The target is a DUF433 domain-containing protein from Nitrospira sp., possibly just one domain of it: MTTATSHPYIVSSDNILHGTPIVAGTRTPVRAIAELWKFGVAPEEILVRLPQLTLAQVFDALSYYQDQRSAIDEDIARQRVSADQIHPRLR

The starting binder is a nanobody: QVKLEESGGGSVQAGGSLRLSCAASGHIPEPIVMGWFRQVPGKEREGVARIGISESYIWYADSVRDRFTISQDNAKNTVYLQMNSLKLEDTAIYYCTLLYLVDDDLLIFEVVWGQGTQVTVSS

Predicted starting complex, target first:
């Protein structure tokens, strides 16, 4: 089940990354775009690393992030802890 | 694990120059961006300059634009910050940073910080 958000390019899907907000038509979570941007990566440079996206999608994800900062920041923090705890063979 | 070592800090008179270096060591699976932050005691850390691994992306804070230059030596995993026309307000602890990709399928990143190097600008 794909659930729309107030942002035209951002959706949640039941079976993708536990329903975290993603760019529609991709598996790219908003948290990944937000994390790069918060570290100072320009939207155009984000496209170099994530070439499946358009600039409009990147800006919409960042707009979503500004509306949902606490939730996305918590997701970023959770993923870092989970990665540290994942068994090497399962990563 | 990944470690960052800064060098090149010190004291200089206003209008002078310093060059900071930051060497990354250890296993770095996929570096994304290296850069510099600075912190004046009692204030929040602020970004200074960043360089993407592709070198097509360079960013400077407005306060240092045209005075500071960031560059990279990929063969040594080293980033440099050339700081010219230094001002009193540039006095801070400068931290090197590295953002790298840990898990490509989940798009999980890791941030590493150096220990910091003091830059002091005097009149």

The site centers on the target's helical Ala32, Glu35, Leu36 and Phe39, with Arg31, Glu45, Arg49 and a loop at Gly40 and Val41 around them. The nanobody's CDR3 covers the central patch, CDR2 meets the loop and Glu45, and CDR1 reaches Arg49.

All structures and binding effects here are computational predictions, with no experimental measurements behind them. Residues are numbered sequentially along each chain, without an antibody scheme. Every edit is made to the binder, starting from the baseline, the best design so far.

The first variant is Val111Thr, at a CDR3 position resting against target Phe39. The calculation sees essentially no difference, and the baseline stays. Threonine keeps the contact, probably because it has nearly the same branched shape as valine.

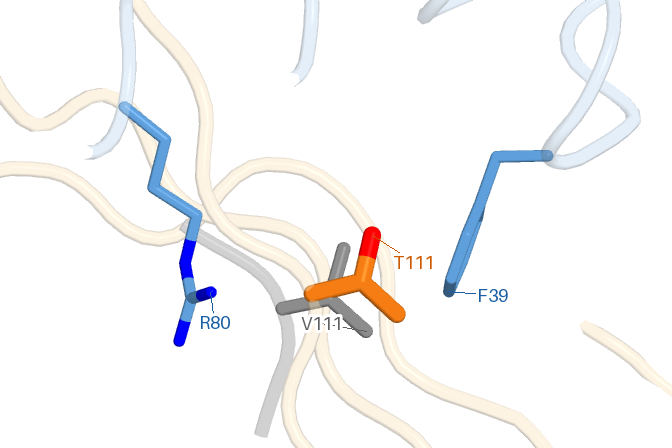
Val111Thr beside target Phe39 and Arg80, with the old side chain gray, the new one orange and the target blue. Only one of the repeated predictions is pictured each time, with dashes for its possible hydrogen bonds; the text goes by what most predictions agree on, which may be fewer bonds.

Arg50Asn/Tyr57Lys/Phe109Ala replaces two CDR2 residues that hydrogen-bond to the target backbone at Phe39 and Gly40, and a CDR3 ring lying on target Ala32, Glu35 and Leu36. It is predicted to destabilize the complex greatly. No reliable pose emerges, perhaps because two loops lose their footing at once.

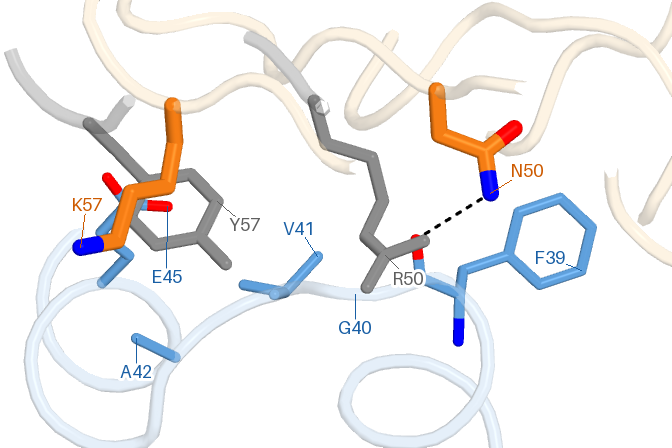
Tyr57Lys and Arg50Asn near target Phe39, Gly40 and Glu45.

In Tyr57Trp/Leu99Phe/Glu110Ser/Val111Thr, the old tyrosine lies along the target's Gly40 loop, the leucine and valine touch target Phe39, and the glutamate sits near target Asp84. This variant is predicted to bind more tightly and becomes the baseline.

In a shifted pose, binder Phe99 spans target Glu35, Leu36 and Phe39, and binder Ile32 reaches Leu36 too. The tryptophan rests on target Gly40 and Val41, though CDR2 gives up hydrogen bonds. Fuller coverage of the helix and relief of charge repulsion are plausible reasons, but no edit can take sole credit.

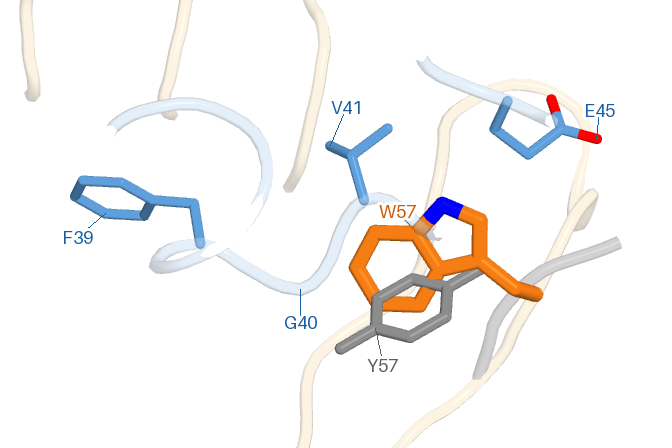
Tyr57Trp near target Gly40 and Val41, with the old binder overlaid on the new pose.

Pro31Arg/Phe109Asn/Ser110Leu changes the ring on target Ala32, Glu35 and Leu36, plus residues grazing target Arg49 and Ala83. The calculation strongly disfavors it and cannot place it with confidence. A polar amide probably replaces the ring poorly, and the arginine may repel target Arg49.

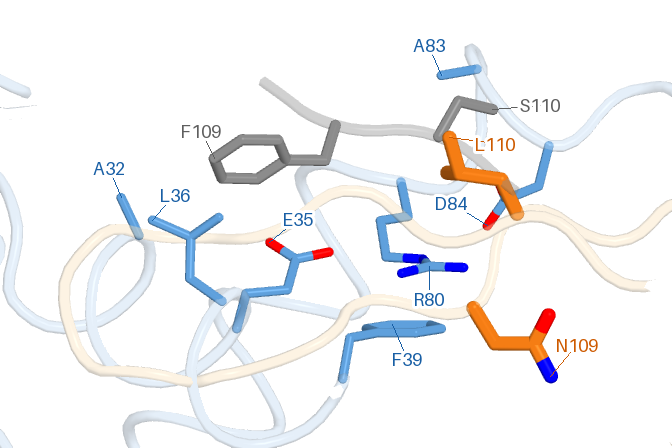
Phe109Asn and Ser110Leu, overlaid on the earlier pose, near target Ala32, Leu36 and Ala83.

Pro31Tyr/Leu101Tyr/Ser110Leu edits marginal contacts: the proline and leucine brush target Arg49, and the serine brushes target Ala83. The result is expected to be a much weaker binder. Its pose is uncertain, and the light original contacts do not explain so large a loss.

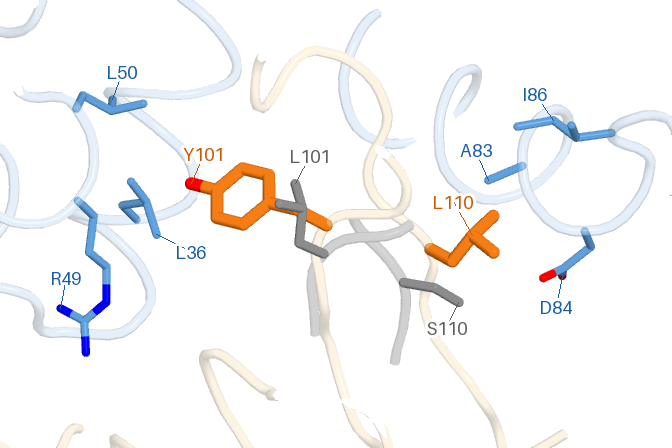
Ser110Leu and Leu101Tyr near target Arg49, Leu50 and Ala83.

Next comes Ile32Ser/Val33Met/Leu101Trp. The isoleucine sits against target Leu36 and Arg49, the valine skims target Phe39 and Val41, and the leucine skims Arg49. The variant underperforms badly in silico, with no dependable pose. Lost nonpolar contact and crowding by two larger side chains could both contribute.

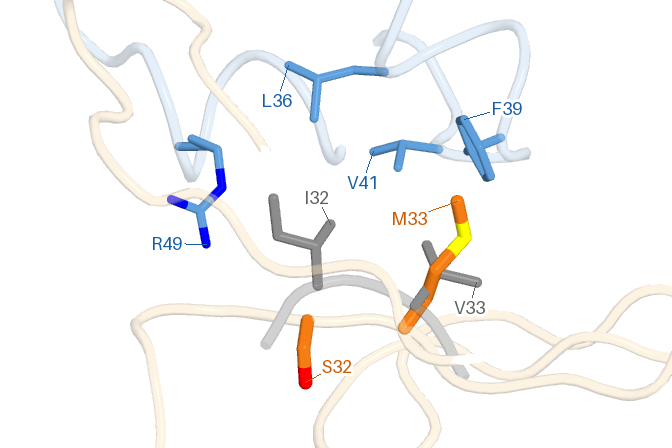
Ile32Ser and Val33Met, overlaid on the earlier pose, near target Leu36, Phe39 and Arg49.

Ile32Glu/Ser56His/Trp57Tyr/Val112Leu alters that same isoleucine, a serine grazing target Glu45, the tryptophan on target Gly40 and Val41, and a valine with no steady contact. It is predicted to bind more weakly. Binder Glu32 and Asp104 both form salt bridges with target Arg49, while the tyrosine lies on target Ala42 and Glu45. The added charge pairs apparently fail to repay the lost nonpolar packing.

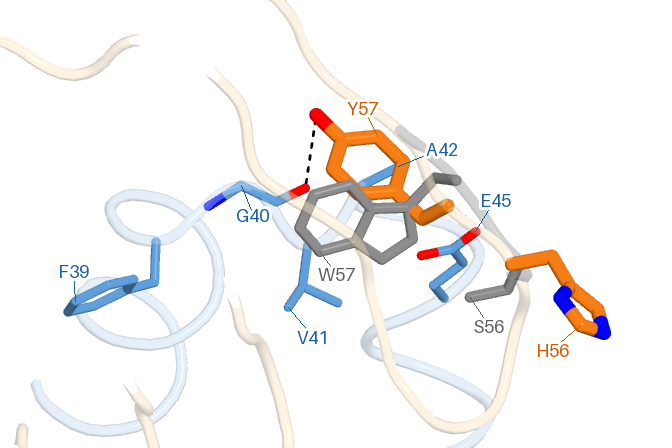
Trp57Tyr and Ser56His near target Gly40, Val41, Ala42 and Glu45.

Ile32Lys/Leu107Phe/Ser110Gly involves the isoleucine on target Leu36 and Arg49 and the serine near target Ala83. The leucine nestles against target Ala32 and Leu50, its backbone bonded to target Arg31. The calculation heavily disfavors this combination and leaves its pose unresolved. Lysine may repel target Arg49, and the ring may not fit the leucine's space.

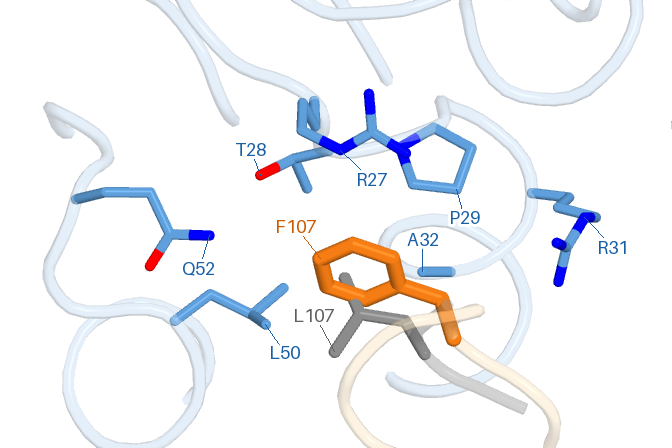
Leu107Phe among target Thr28, Arg31, Ala32 and Leu50.

In Leu101Phe/Leu106Ile/Ser110Asp/Thr111Tyr, binder Leu106 starts with a backbone hydrogen bond to target Arg31, and the others lightly touch target Arg49, Ala83, Phe39 and Arg80. The edits are predicted to destabilize the complex. The backbone bond survives and the tyrosine lies against target Phe39 and Arg80. However, binder Glu30 loses its salt bridge to target Arg49 and binder Phe99 leaves target Glu35, which may outweigh the gains.

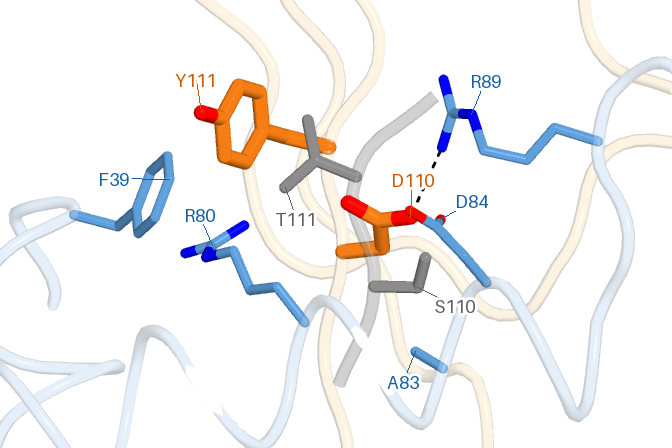
Thr111Tyr and Ser110Asp near target Phe39, Arg80 and Asp84.

Ser56Val/Phe99Tyr/Leu101Phe adds a hydroxyl to the ring covering target Glu35, Leu36 and Phe39, and changes faint contacts with target Glu45 and Arg49. Predicted binding is far weaker, and no trustworthy pose results. Burying a hydroxyl could be costly, though the other edits may share the blame.

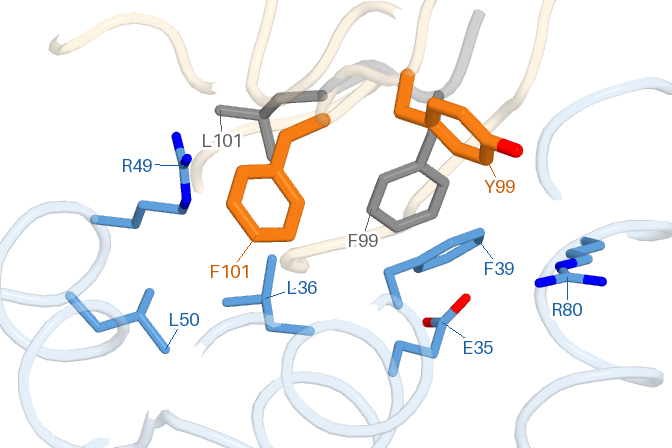
Phe99Tyr and Leu101Phe near target Glu35, Leu36, Phe39 and Arg49.

Ile32Leu/Ser56Gly/Phe99Tyr/Ser110Lys pairs the same ring edit with changes to the isoleucine on target Leu36 and Arg49 and the serines near target Glu45 and Ala83. It underperforms by a wide margin in silico. The tyrosine hydrogen-bonds to target Glu35, but neither it nor the new leucine packs against target Leu36. The pose also shifts, bringing binder Glu55 close to target Glu45, a likely source of repulsion.

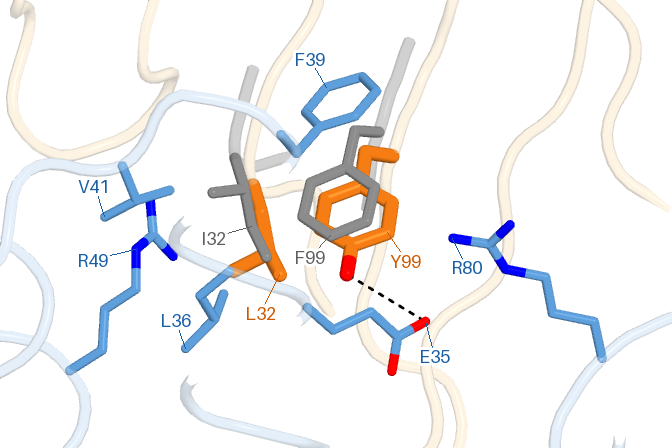
Phe99Tyr and Ile32Leu near target Glu35, Leu36, Phe39 and Arg49.

Arg50Lys/Leu106Val/Phe109Leu/Thr111His changes two residues grazing target Phe39, the leucine whose backbone binds target Arg31, and the ring on target Ala32, Glu35 and Leu36. A much weaker binder is expected. Binder Leu109 keeps the ring's partners, but the pose moves and binder positions 106 and 107 both lose their backbone bonds to target Arg31. Those bonds may be what holds CDR3 in register.

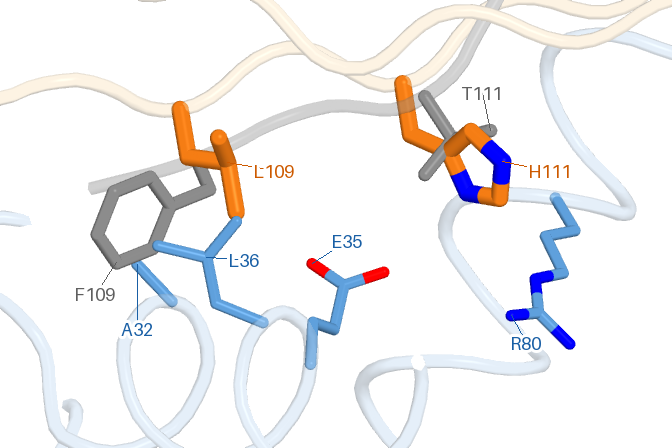
Phe109Leu and Thr111His near target Glu35, Leu36 and Arg80, with the old binder overlaid on the new pose.

Phe109Thr changes only the ring on target Ala32, Glu35 and Leu36. It is predicted to destabilize the complex severely, leaving no convincing pose. Here the loss belongs to a single edit, and threonine is probably too small and polar to cover this face of the helix.

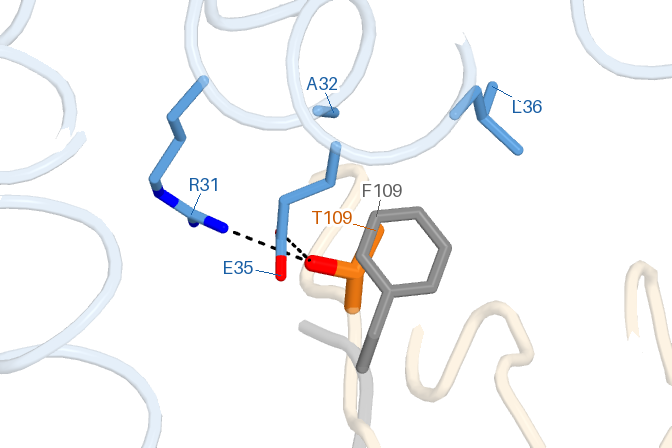
Phe109Thr beside target Ala32, Glu35 and Leu36.

Pro31Gly/Leu106Phe/Thr111Gly replaces a proline brushing target Arg49, the leucine bonded through its backbone to target Arg31, and a threonine skimming target Phe39 and Arg80. It is strongly disfavored by the calculation, and its placement is unclear. The glycines may loosen their loops, or the ring may be hard to accommodate.

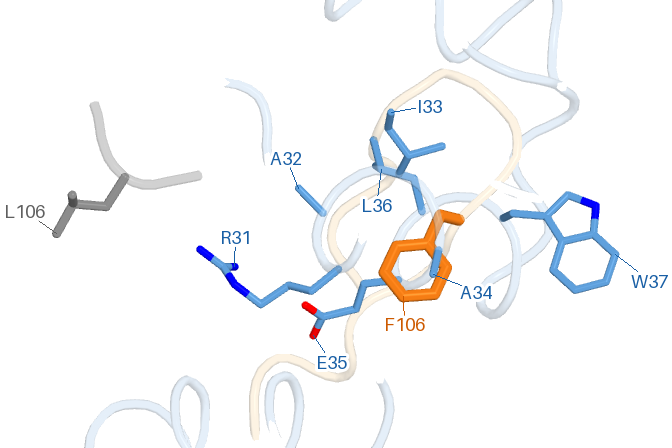
Leu106Phe, overlaid on the earlier pose, near target Arg31, Ala32 and Glu35.

Phe99Val/Leu101Asn/Ile108Thr/Phe109Ile swaps both rings on the target's central helix, along with residues lightly touching target Arg49, Arg31 and Gln79. The variant is predicted to bind far more weakly. No firm pose is available, but the loss suggests that smaller, branched side chains cannot stand in for the rings, even when hydrophobic.

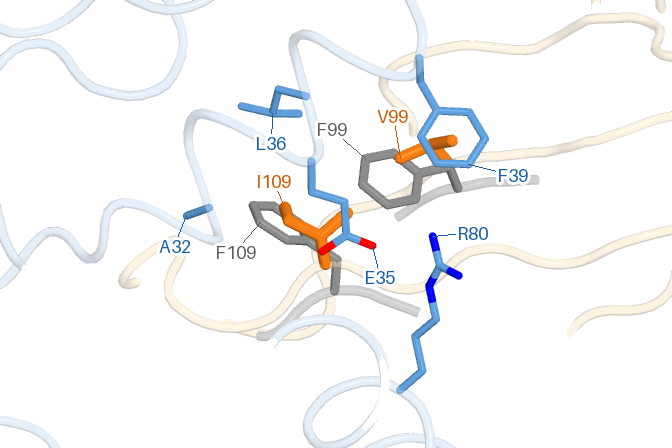
Phe109Ile and Phe99Val near target Ala32, Glu35, Leu36 and Phe39.

Leu106Glu edits a residue whose contact is its backbone bond to target Arg31. It is predicted to stabilize the complex and joins the baseline. Glutamate keeps that bond and packs against target Leu17, while binder Ile108 settles onto target Gln79. The longer side chain probably supplies reach, and its charge may suit the nearby arginine, although no salt bridge appears.

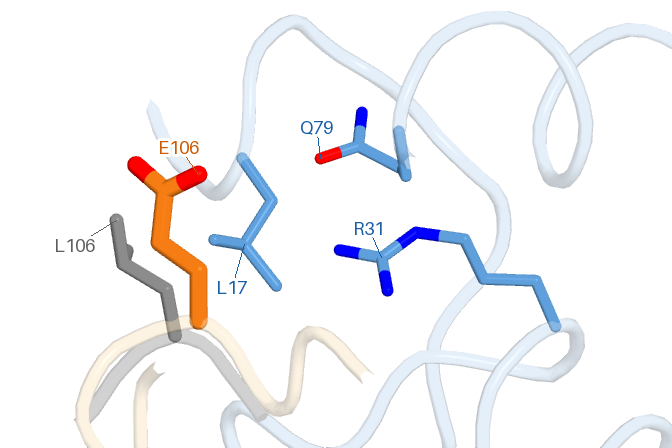
Leu106Glu with target Leu17, Arg31 and Gln79.

Pro29Leu/Pro31Ala/Leu107Glu replaces prolines grazing target His87 and Arg49, and the leucine now seated among target Thr28, Ala32 and Leu50. It underperforms the baseline in silico. In a shifted pose, the glutamate keeps the backbone bond to target Arg31 and pairs with target Arg49, but the leucine's packing is gone. That nonpolar contact seems worth more than the salt bridge.

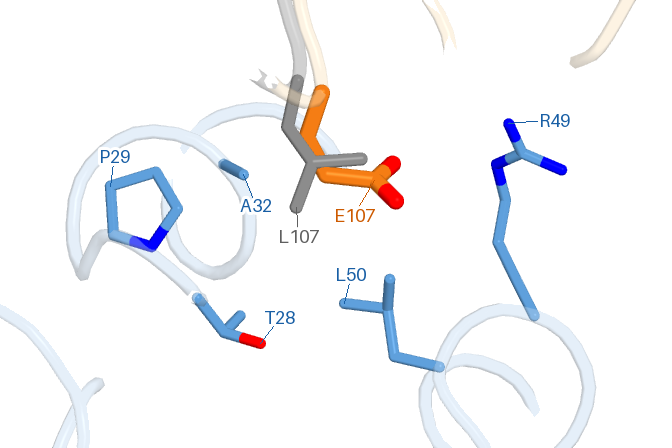
Leu107Glu near target Thr28, Ala32, Arg49 and Leu50.

In Pro29Leu/Arg50Lys/Ile108Arg, the old proline brushes target His87, the arginine skims target Phe39 and Gly40, and the isoleucine rests on target Gln79. The calculation favors this variant, and all three edits enter the baseline. Binder Arg108 keeps the contact with target Gln79, while the other two new residues touch little. As the pose adjusts, binder Asp105 gains a salt bridge to target Arg27 and binder Ile32 leaves target Leu36. The benefit may therefore be indirect, and it cannot be assigned to one edit.

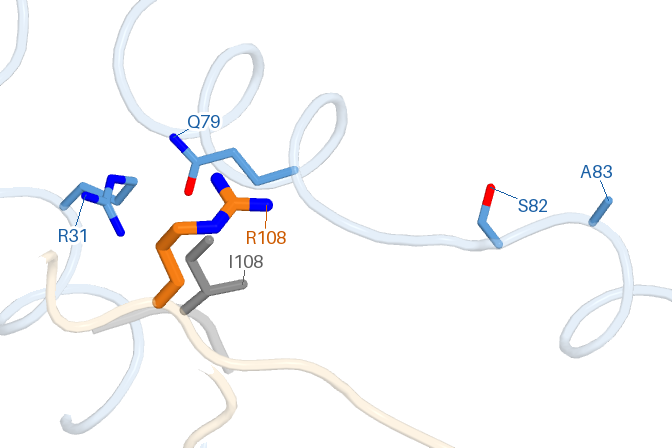
Ile108Arg near target Arg31, Gln79 and Ala83.

Ile32Pro changes the CDR1 residue that still lies against target Arg49. It is expected to give a far weaker binder. The pose shifts, proline scarcely reaches that arginine, and the salt bridges from binder Glu30 and Asp105 disappear, along with binder Thr111's packing on target Phe39. Proline's constrained backbone probably reshapes CDR1, with effects across the interface.

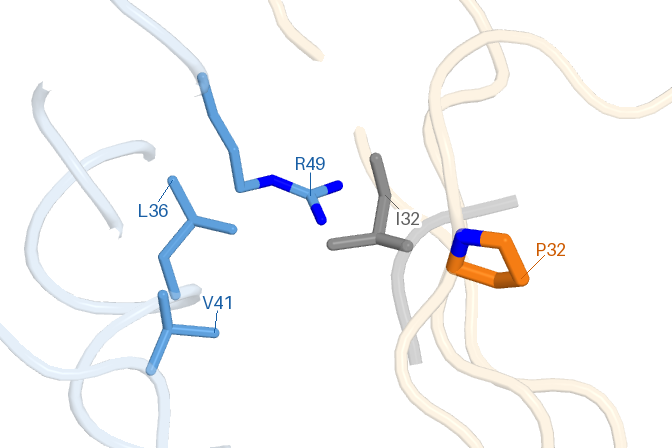
Ile32Pro near target Leu36, Val41 and Arg49.

The best design overall carries Pro29Leu/Arg50Lys/Tyr57Trp/Leu99Phe/Leu106Glu/Ile108Arg/Glu110Ser/Val111Thr. Its interface is confidently modelled, and it is predicted to bind far more tightly than the starting nanobody.

Its sequence is: QVKLEESGGGSVQAGGSLRLSCAASGHILEPIVMGWFRQVPGKEREGVAKIGISESWIWYADSVRDRFTISQDNAKNTVYLQMNSLKLEDTAIYYCTLFYLVDDDELRFSTVWGQGTQVTVSS

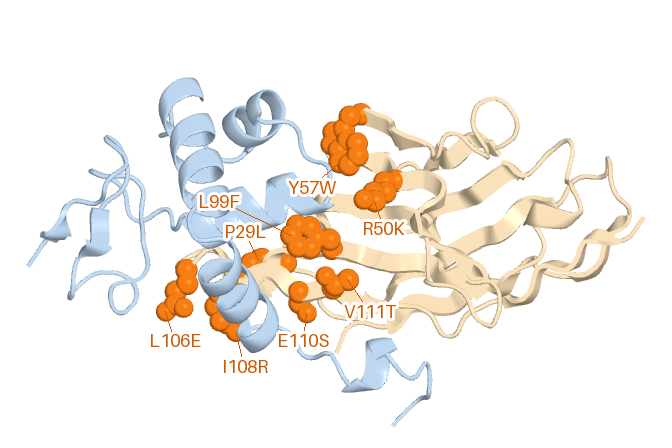
The final complex, with the target pale blue, the binder pale orange and the changed side chains as orange spheres.

Against this target, the predictions favor phenylalanines at binder positions 99 and 109, together covering target Ala32, Glu35, Leu36 and Phe39. The evidence is firmest at 109, where a lone edit causes a large predicted loss. They also favor leucine at 107 against target Thr28, Pro29, Ala32 and Leu50, glutamate at 106 reaching target Leu17, and backbone hydrogen bonds from both to target Arg31.

Around that core, the favored binder places Ile32 and Glu30 on target Arg49, Asp105 on target Arg27, Arg108 on target Gln79, and Trp57 over target Gly40 and Val41. A small branched residue at binder position 111 suffices beside target Phe39.

The calculations argue against shrinking either phenylalanine or putting proline at binder position 32. With less certainty, since the edits come in groups, they also discourage tyrosine at 99, like charges facing each other, and trading nonpolar packing for an extra salt bridge to target Arg49.